Mutating a minibinder against a SunI-like protein

The target is the sublancin immunity protein SunI-like PH domain-containing protein from Bacillaceae.

Target sequence: MEPKVIDDGQNIIIKWQFSKIVIPSEGIKEVLSDDTYGGNDPKALRIGFPYGSTDRVLLRTNEGNYLIYTSNPHTITKKLKKYVQ

Starting binder: NKLAKVIILLIMVNAMMKPLIKRYKEVKKKGEDKKEEKMLKLQIKMLANTRQELLREKMKLMAQQ

Every structure and binding verdict here comes from computation, not from experiment.

1. Q: Does p.Leu9Phe/p.Gln43Leu make the binder bind the target better? A: No, it is predicted to bind far worse than its parent, the starting design. In the parent, Leu9 on the first helix rests against target Tyr51, while Gln43 on the second lies against target Leu45 and Arg46 and hydrogen-bonds to the Arg46 backbone. A leucine side chain cannot make that bond, which may be why the mutant finds no reliable placement.

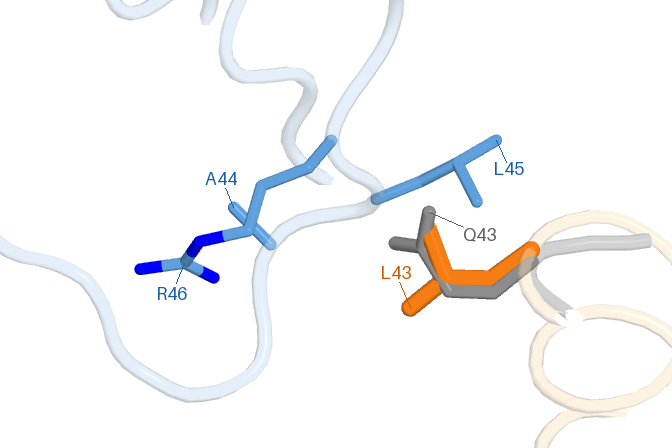
Binder p.Gln43Leu, overlaid on the parent's pose near target Leu45 and Arg46, with the old side chain gray, the new one orange and target residues blue. Each close-up shows one of several predicted models, with close polar atoms joined by dashes; only those that persist from model to model count as bonds in the text.

2. Q: Is the p.Glu36Tyr/p.Gln43Glu mutant a stronger binder than the parent? A: Yes, it is predicted to be stronger, and it becomes the parent. Glu43 keeps the glutamine's contacts and adds a salt bridge to target Arg46. Tyr36 leans on target Lys43, where Glu36 had no lasting partner. The binder also repositions: its Asp33 and Lys38 pair with target Lys43 and Glu63, and its Met12 replaces Leu9 against target Tyr51. Better charge matching probably helps, though either mutation could be responsible.

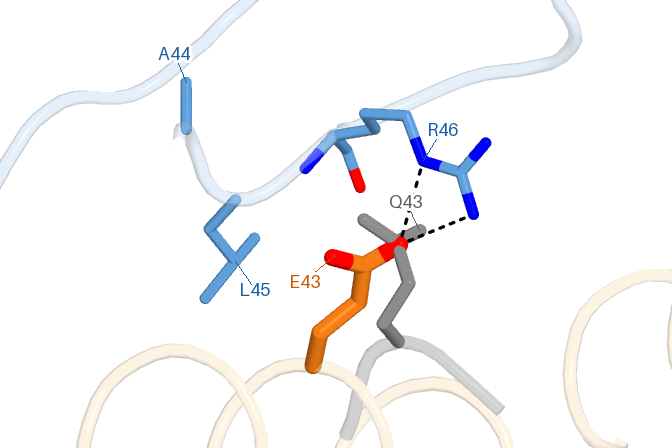
Binder p.Gln43Glu beside target Ala44, Leu45 and Arg46.

3. Q: Does p.Met16Leu/p.Glu43Leu do anything to binding at all? A: Yes, it greatly weakens predicted binding, leaving no trustworthy pose. The parent's Met16 touches target Phe49, and leucine is a fairly mild substitute. The likelier cause is Leu43, which can offer target Arg46 neither a salt bridge nor a side-chain hydrogen bond.

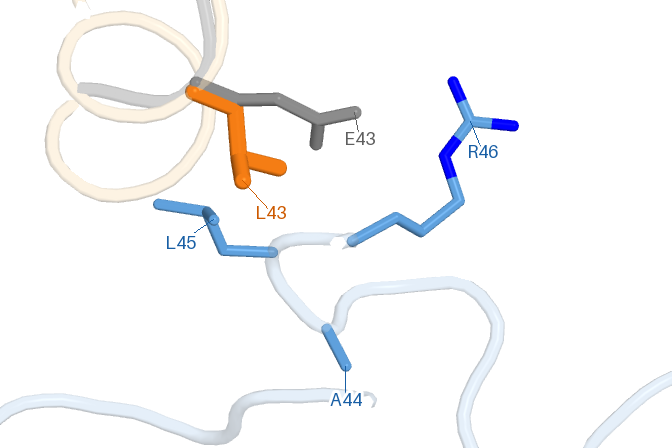
Binder p.Glu43Leu, overlaid on the parent's pose near target Leu45 and Arg46.

4. Q: Does p.Glu43Arg/p.Asn49Lys gain or lose affinity for the target? A: It loses a great deal of predicted affinity, and its placement is uncertain. Arg43 would set a positive charge where the parent pairs with target Arg46. Lys49 replaces a short amide that hydrogen-bonds to target Ser19 and the Phe18 backbone. Either change could be damaging.

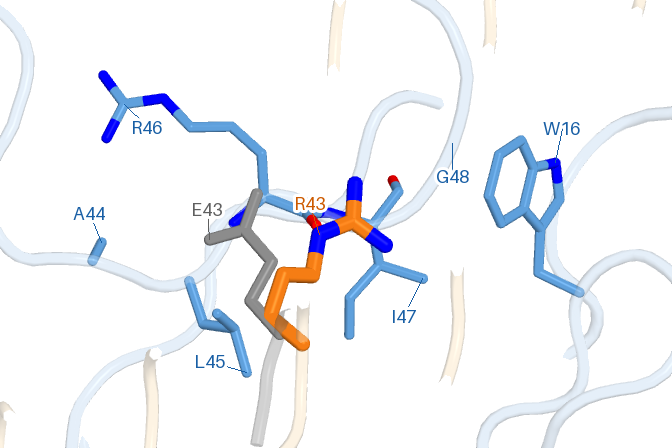
Binder p.Glu43Arg with target Trp16 and the stretch from Ala44 to Gly48.

5. Q: Would p.Asp33Asn/p.Lys35Arg likely compromise the binder's hold on the target? A: Yes, severely, according to a prediction that settles on no clear pose. Asn33 removes the charge with which this binder loop pairs with target Lys43. Binder Lys35 only grazes target Asn62, Glu63 and Gly64, and arginine keeps its charge, so the lost salt bridge is the stronger suspect.

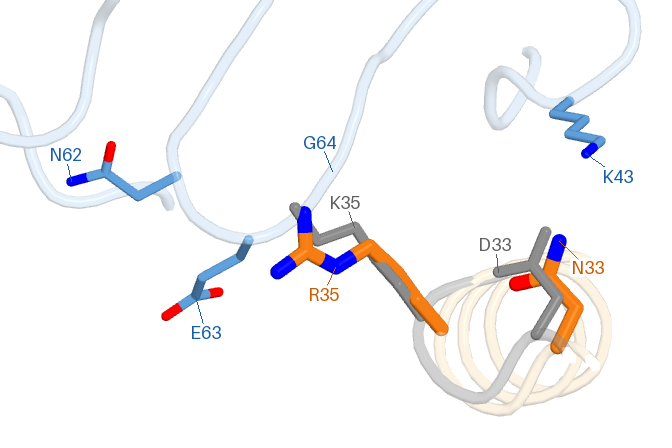
Binder p.Asp33Asn/p.Lys35Arg near target Lys43, Asn62, Glu63 and Gly64.

6. Q: What is the verdict on p.Met12Phe/p.Lys38Gly: tighter, looser or the same binding? A: Looser, as modelled. Met12 reaches both target Phe49 and Tyr51, but the stiffer Phe12 reaches only Phe49. Gly38 gives up the salt bridge to target Glu63 and may also destabilize its helix. Binder Met16 and Leu47 lose contact with target Phe49 and Trp16, respectively.

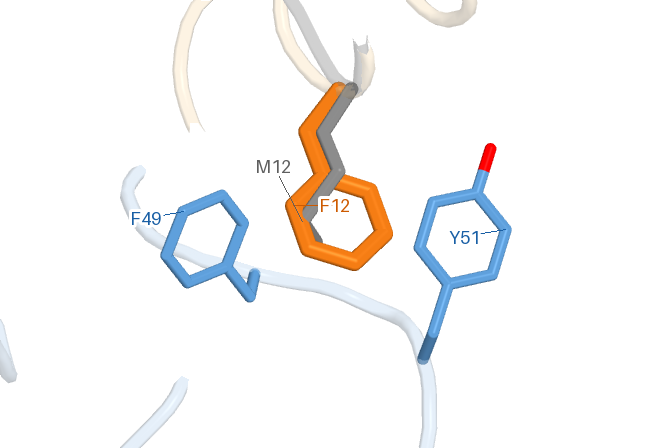
Binder p.Met12Phe beside target Phe49 and Tyr51.

7. Q: Does p.Leu42Phe/p.Glu53Lys make the binder bind the target better? A: No, it is expected to bind far worse, with no dependable pose. The parent's Leu42 only brushes target Leu45, and its Glu53 lies against target Phe18. A rigid ring may fit poorly at binder position 42, but these light contacts do not explain so large a drop.

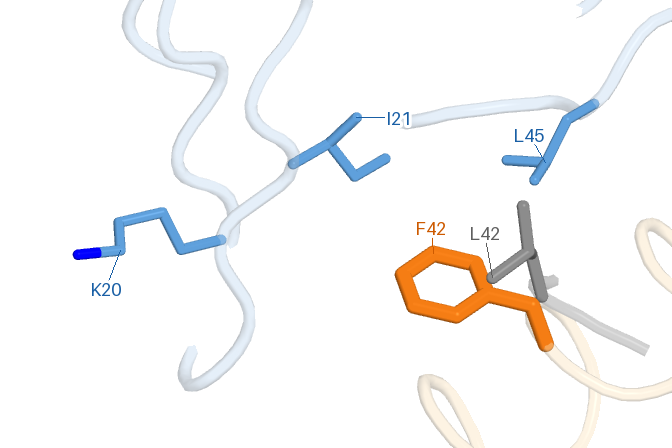
Binder p.Leu42Phe near target Lys20, Ile21 and Leu45.

8. Q: Is the p.Leu20Met/p.Asp33Glu mutant a stronger binder than the parent? A: No, it is predicted to be much weaker and cannot be placed reliably. Both changes look conservative: binder Leu20 hardly reaches target Arg46, and Glu33 retains the charge that pairs with target Lys43. The loop may need aspartate's shorter reach, though the contacts leave the cause open.

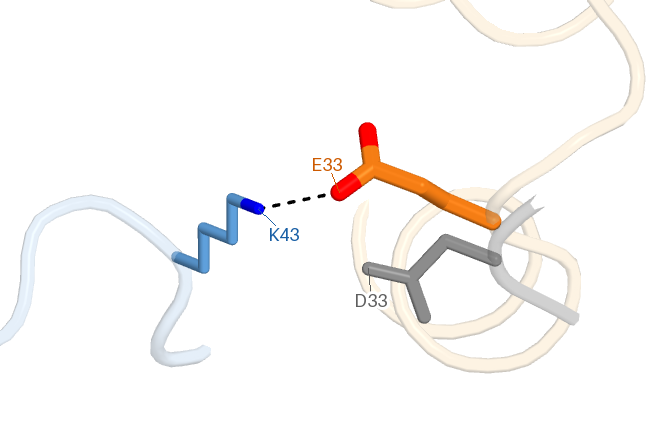
Binder p.Asp33Glu beside target Lys43.

9. Q: Does p.Glu43Arg/p.Glu53Phe do anything to binding at all? A: Yes, computed binding weakens sharply, and no convincing complex forms. Phe53 might in principle suit target Phe18, which Glu53 touches. But Arg43 again replaces the acidic partner of target Arg46, and its recurrence with a different companion mutation points toward charge repulsion.

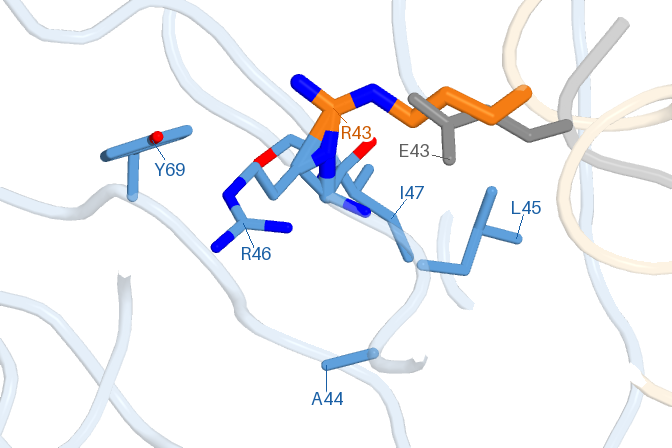
Binder p.Glu43Arg with target Leu45, Arg46, Ile47 and Tyr69.

10. Q: Does p.Tyr36Glu/p.Leu42Phe gain or lose affinity for the target? A: It loses heavily in predicted affinity, and its pose is unresolved. Glu36 removes the ring that lies against target Lys43, while Phe42 again adds bulk near target Leu45. The starting design finds a pose with Glu36, so suspicion leans toward the phenylalanine.

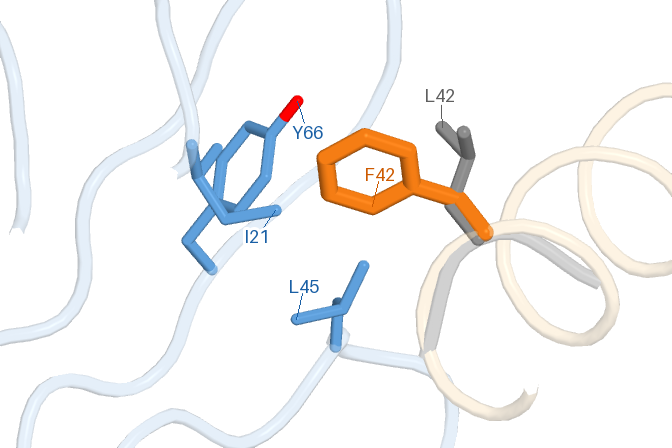
Binder p.Leu42Phe, overlaid on the parent's pose near target Ile21, Leu45 and Tyr66.

11. Q: Would p.Val13Thr/p.Leu42Lys likely compromise the binder's hold on the target? A: Unlikely; the hold is predicted to tighten, and this mutant becomes the parent. Where Leu42 only skimmed target Leu45, Lys42 lies along target Ile21 and Leu45 and hydrogen-bonds to Tyr66. A flexible carbon chain with a polar tip seems to suit this spot, apparently outweighing Thr13's fainter contact with target Phe49 and a lost bond from binder Thr50 to the target Gln17 backbone.

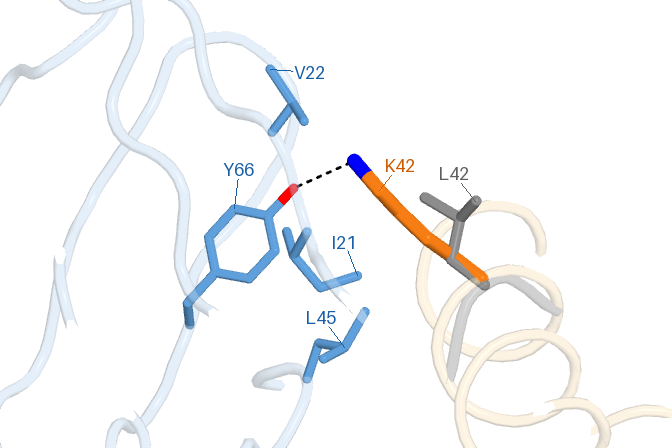
Binder p.Leu42Lys among target Ile21, Val22, Leu45 and Tyr66.

12. Q: Is binding tighter, looser or the same with p.Glu43Gly/p.Glu53Met? A: Far looser in the prediction, with no credible pose. Gly43 removes the whole side chain that engages target Leu45 and Arg46, and glycine favors helices poorly. That probably matters more than swapping Glu53 for methionine beside target Phe18.

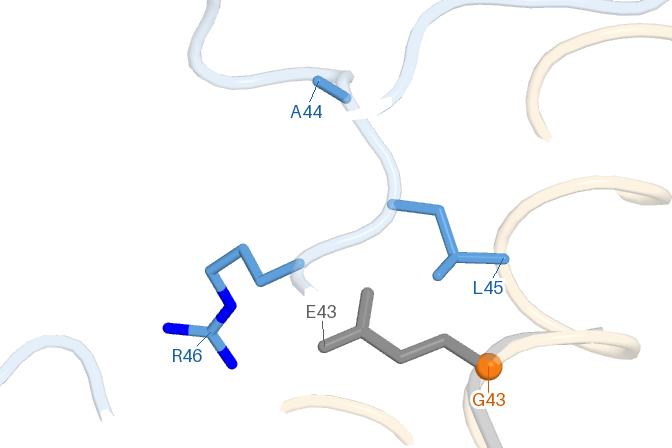
Binder p.Glu43Gly, overlaid on the parent's pose near target Ala44, Leu45 and Arg46.

13. Q: Does p.Leu20Ile/p.Thr50Val make the binder bind the target better? A: No, modelled binding is worse. Ile20, like the leucine, scarcely meets target Arg46. Val50 nestles against target Trp16 and Gln17 but lacks the hydroxyl that bonded Thr50 to target Ser19, suggesting this position needs a polar group. Binder Glu43 and Leu54 also stop resting against target Arg46 and Phe18, respectively.

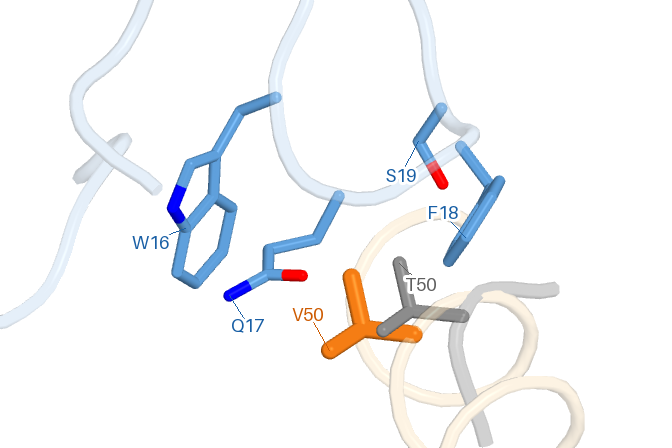
Binder p.Thr50Val beside target Trp16, Gln17, Phe18 and Ser19.

14. Q: Is the p.Met16Arg/p.Lys42Leu mutant a stronger binder than the parent? A: No, the two are predicted to be about equivalent, so the parent stays. Arg16 trades methionine's contacts with target Phe49 and Pro50 for hydrogen bonds to the backbone of target Arg46 and Gly48, despite the like charge of Arg46. Leu42 gives up target Ile21 and Tyr66 and only grazes Leu45. A gain and a loss may be cancelling.

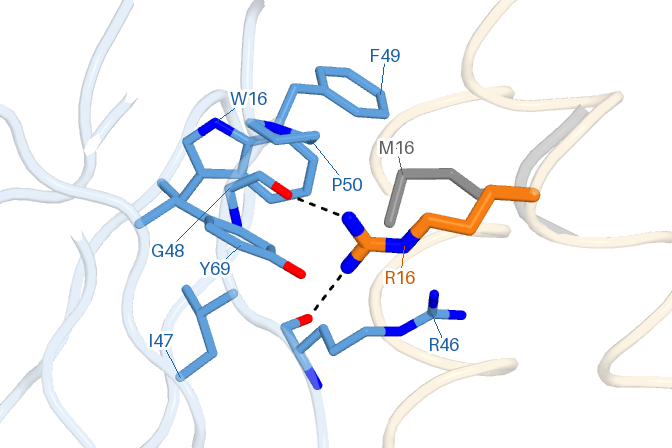
Binder p.Met16Arg near target Arg46, Gly48, Phe49 and Pro50.

15. Q: Does p.Met16Arg/p.Thr50Asn do anything to binding at all? A: Yes, it strengthens predicted binding, and the mutant becomes the parent. Arg16 makes the same backbone bonds, this time with binder Lys42 retained. Asn50 keeps threonine's contacts with target Gln17 and Ser19 and adds hydrogen bonds to Gln17 and the backbone of Phe18 and Ser19. An amide both donates and accepts such bonds, which likely suits this polar turn, but the two mutations' shares cannot be separated.

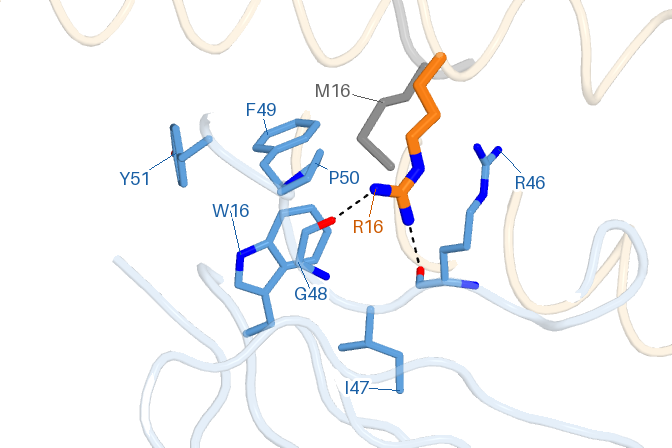
Binder p.Met16Arg with target Trp16 and the stretch from Arg46 to Tyr51.

16. Q: Does p.Thr13Val/p.Lys35Leu gain or lose affinity for the target? A: Neither; computed affinity is about unchanged, and the parent is kept. Val13 restores fuller contact with target Phe49, and binder Met46 picks up target Leu45. Leu35 settles against target Gly64, giving up lysine's bond to the Asn62 backbone and its contact with Glu63. The result hints that Lys42, more than Thr13, drove mutant 11's gain.

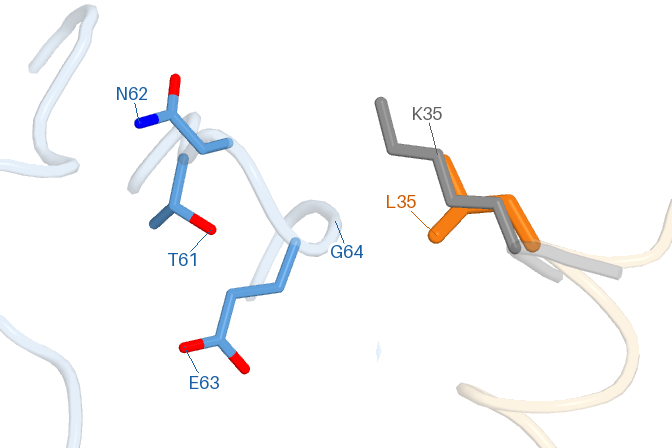
Binder p.Lys35Leu beside target Thr61, Asn62, Glu63 and Gly64.

17. Q: Would p.Glu53Gln/p.Leu54Trp likely compromise the binder's hold on the target? A: Unlikely; the predicted hold stays about the same, and the parent stands. Gln53 touches target Phe18 just as glutamate does, so the charge seems dispensable. Trp54 keeps leucine's contact with Phe18 and also touches and hydrogen-bonds to target Gln17, without evident benefit.

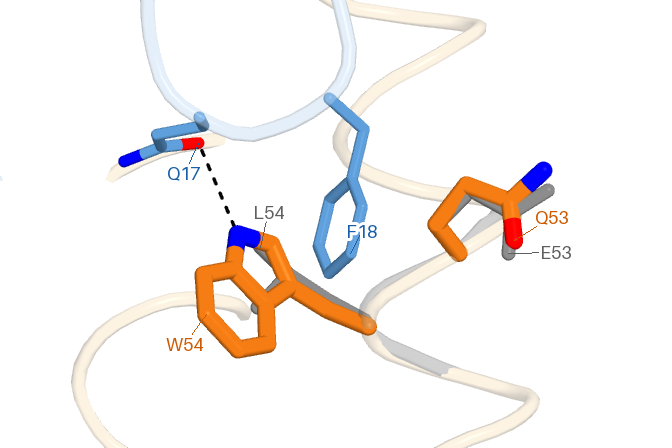
Binder p.Glu53Gln/p.Leu54Trp beside target Gln17 and Phe18.

18. Q: What is the verdict on p.Leu20Met/p.Met46Asn: tighter, looser or the same? A: Much looser, as predicted, with the binder sitting differently. The parent's Met46 lies among target Trp16, Ile21 and Ile47, whereas Asn46 ends up against target Pro42 and Arg46. Met20 reaches target Phe49 and Pro50, where leucine only brushed Arg46, and binder Lys42 leaves target Ile21 and Leu45. A short amide probably cannot fill the hydrophobic site, although Met20 also appears in mutant 8 and may share the blame.

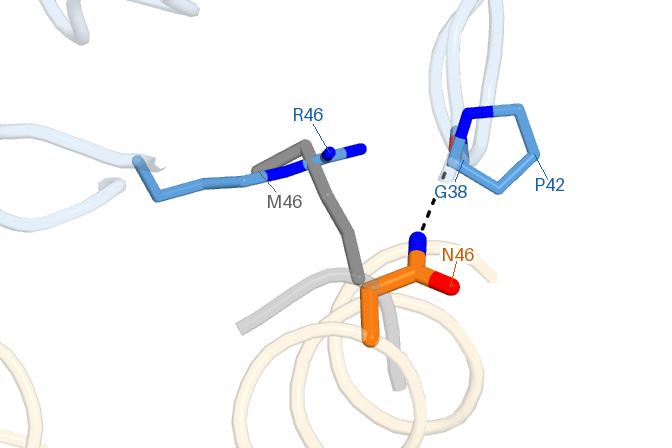
Binder p.Met46Asn, with the parent overlaid on the new pose, near target Gly38, Pro42 and Arg46.

The best design overall is mutant 15, which carries p.Val13Thr/p.Met16Arg/p.Glu36Tyr/p.Leu42Lys/p.Gln43Glu/p.Thr50Asn. It has a confidently modelled interface and is predicted to bind far better than the starting design.

Final binder: NKLAKVIILLIMTNARMKPLIKRYKEVKKKGEDKKYEKMLKKEIKMLANNRQELLREKMKLMAQQ

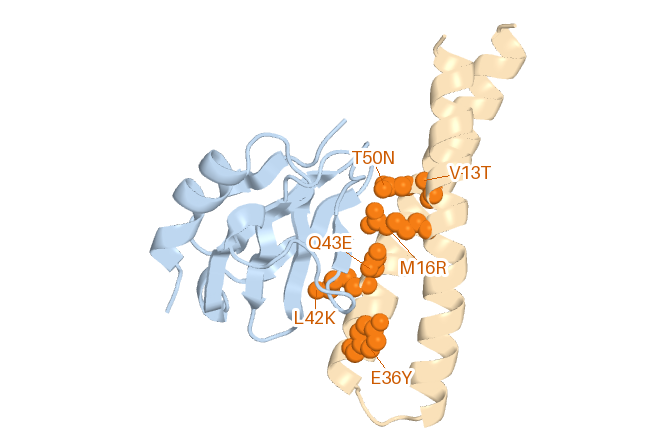
The final complex, with the target pale blue, the binder pale orange and side chains that differ from the start as orange spheres.

What does this target want from a binder? The predictions favor a hydrophobic center ringed by well-matched polar groups, though every mutant pairs two changes, so individual roles remain inferences. On the binder's second helix, they favor Met46 against target Trp16, Ile21 and Ile47, with Glu43 engaging the charge and backbone of target Arg46. Beside them, flexible Lys42 covers target Ile21 and Leu45, bonds to Tyr66 and, in the final model, pairs with Glu63. Binder Asn49 and Asn50 supply short amides for the target's Gln17 to Ser19 turn, while binder Asp33 and Tyr36 meet target Lys43. On the first helix, Met12 spans target Phe49 and Tyr51, and Arg16 reaches the backbone of target Arg46 and Gly48.

Binder positions 13, 35, 53 and 54 appear to tolerate some variation. The predictions argue against leucine, arginine or glycine at binder position 43, phenylalanine at 42, asparagine at 46 and valine at 50. They also counsel caution about replacing the binder's Met12, Leu20, Asp33 or Lys38, even with a similar residue.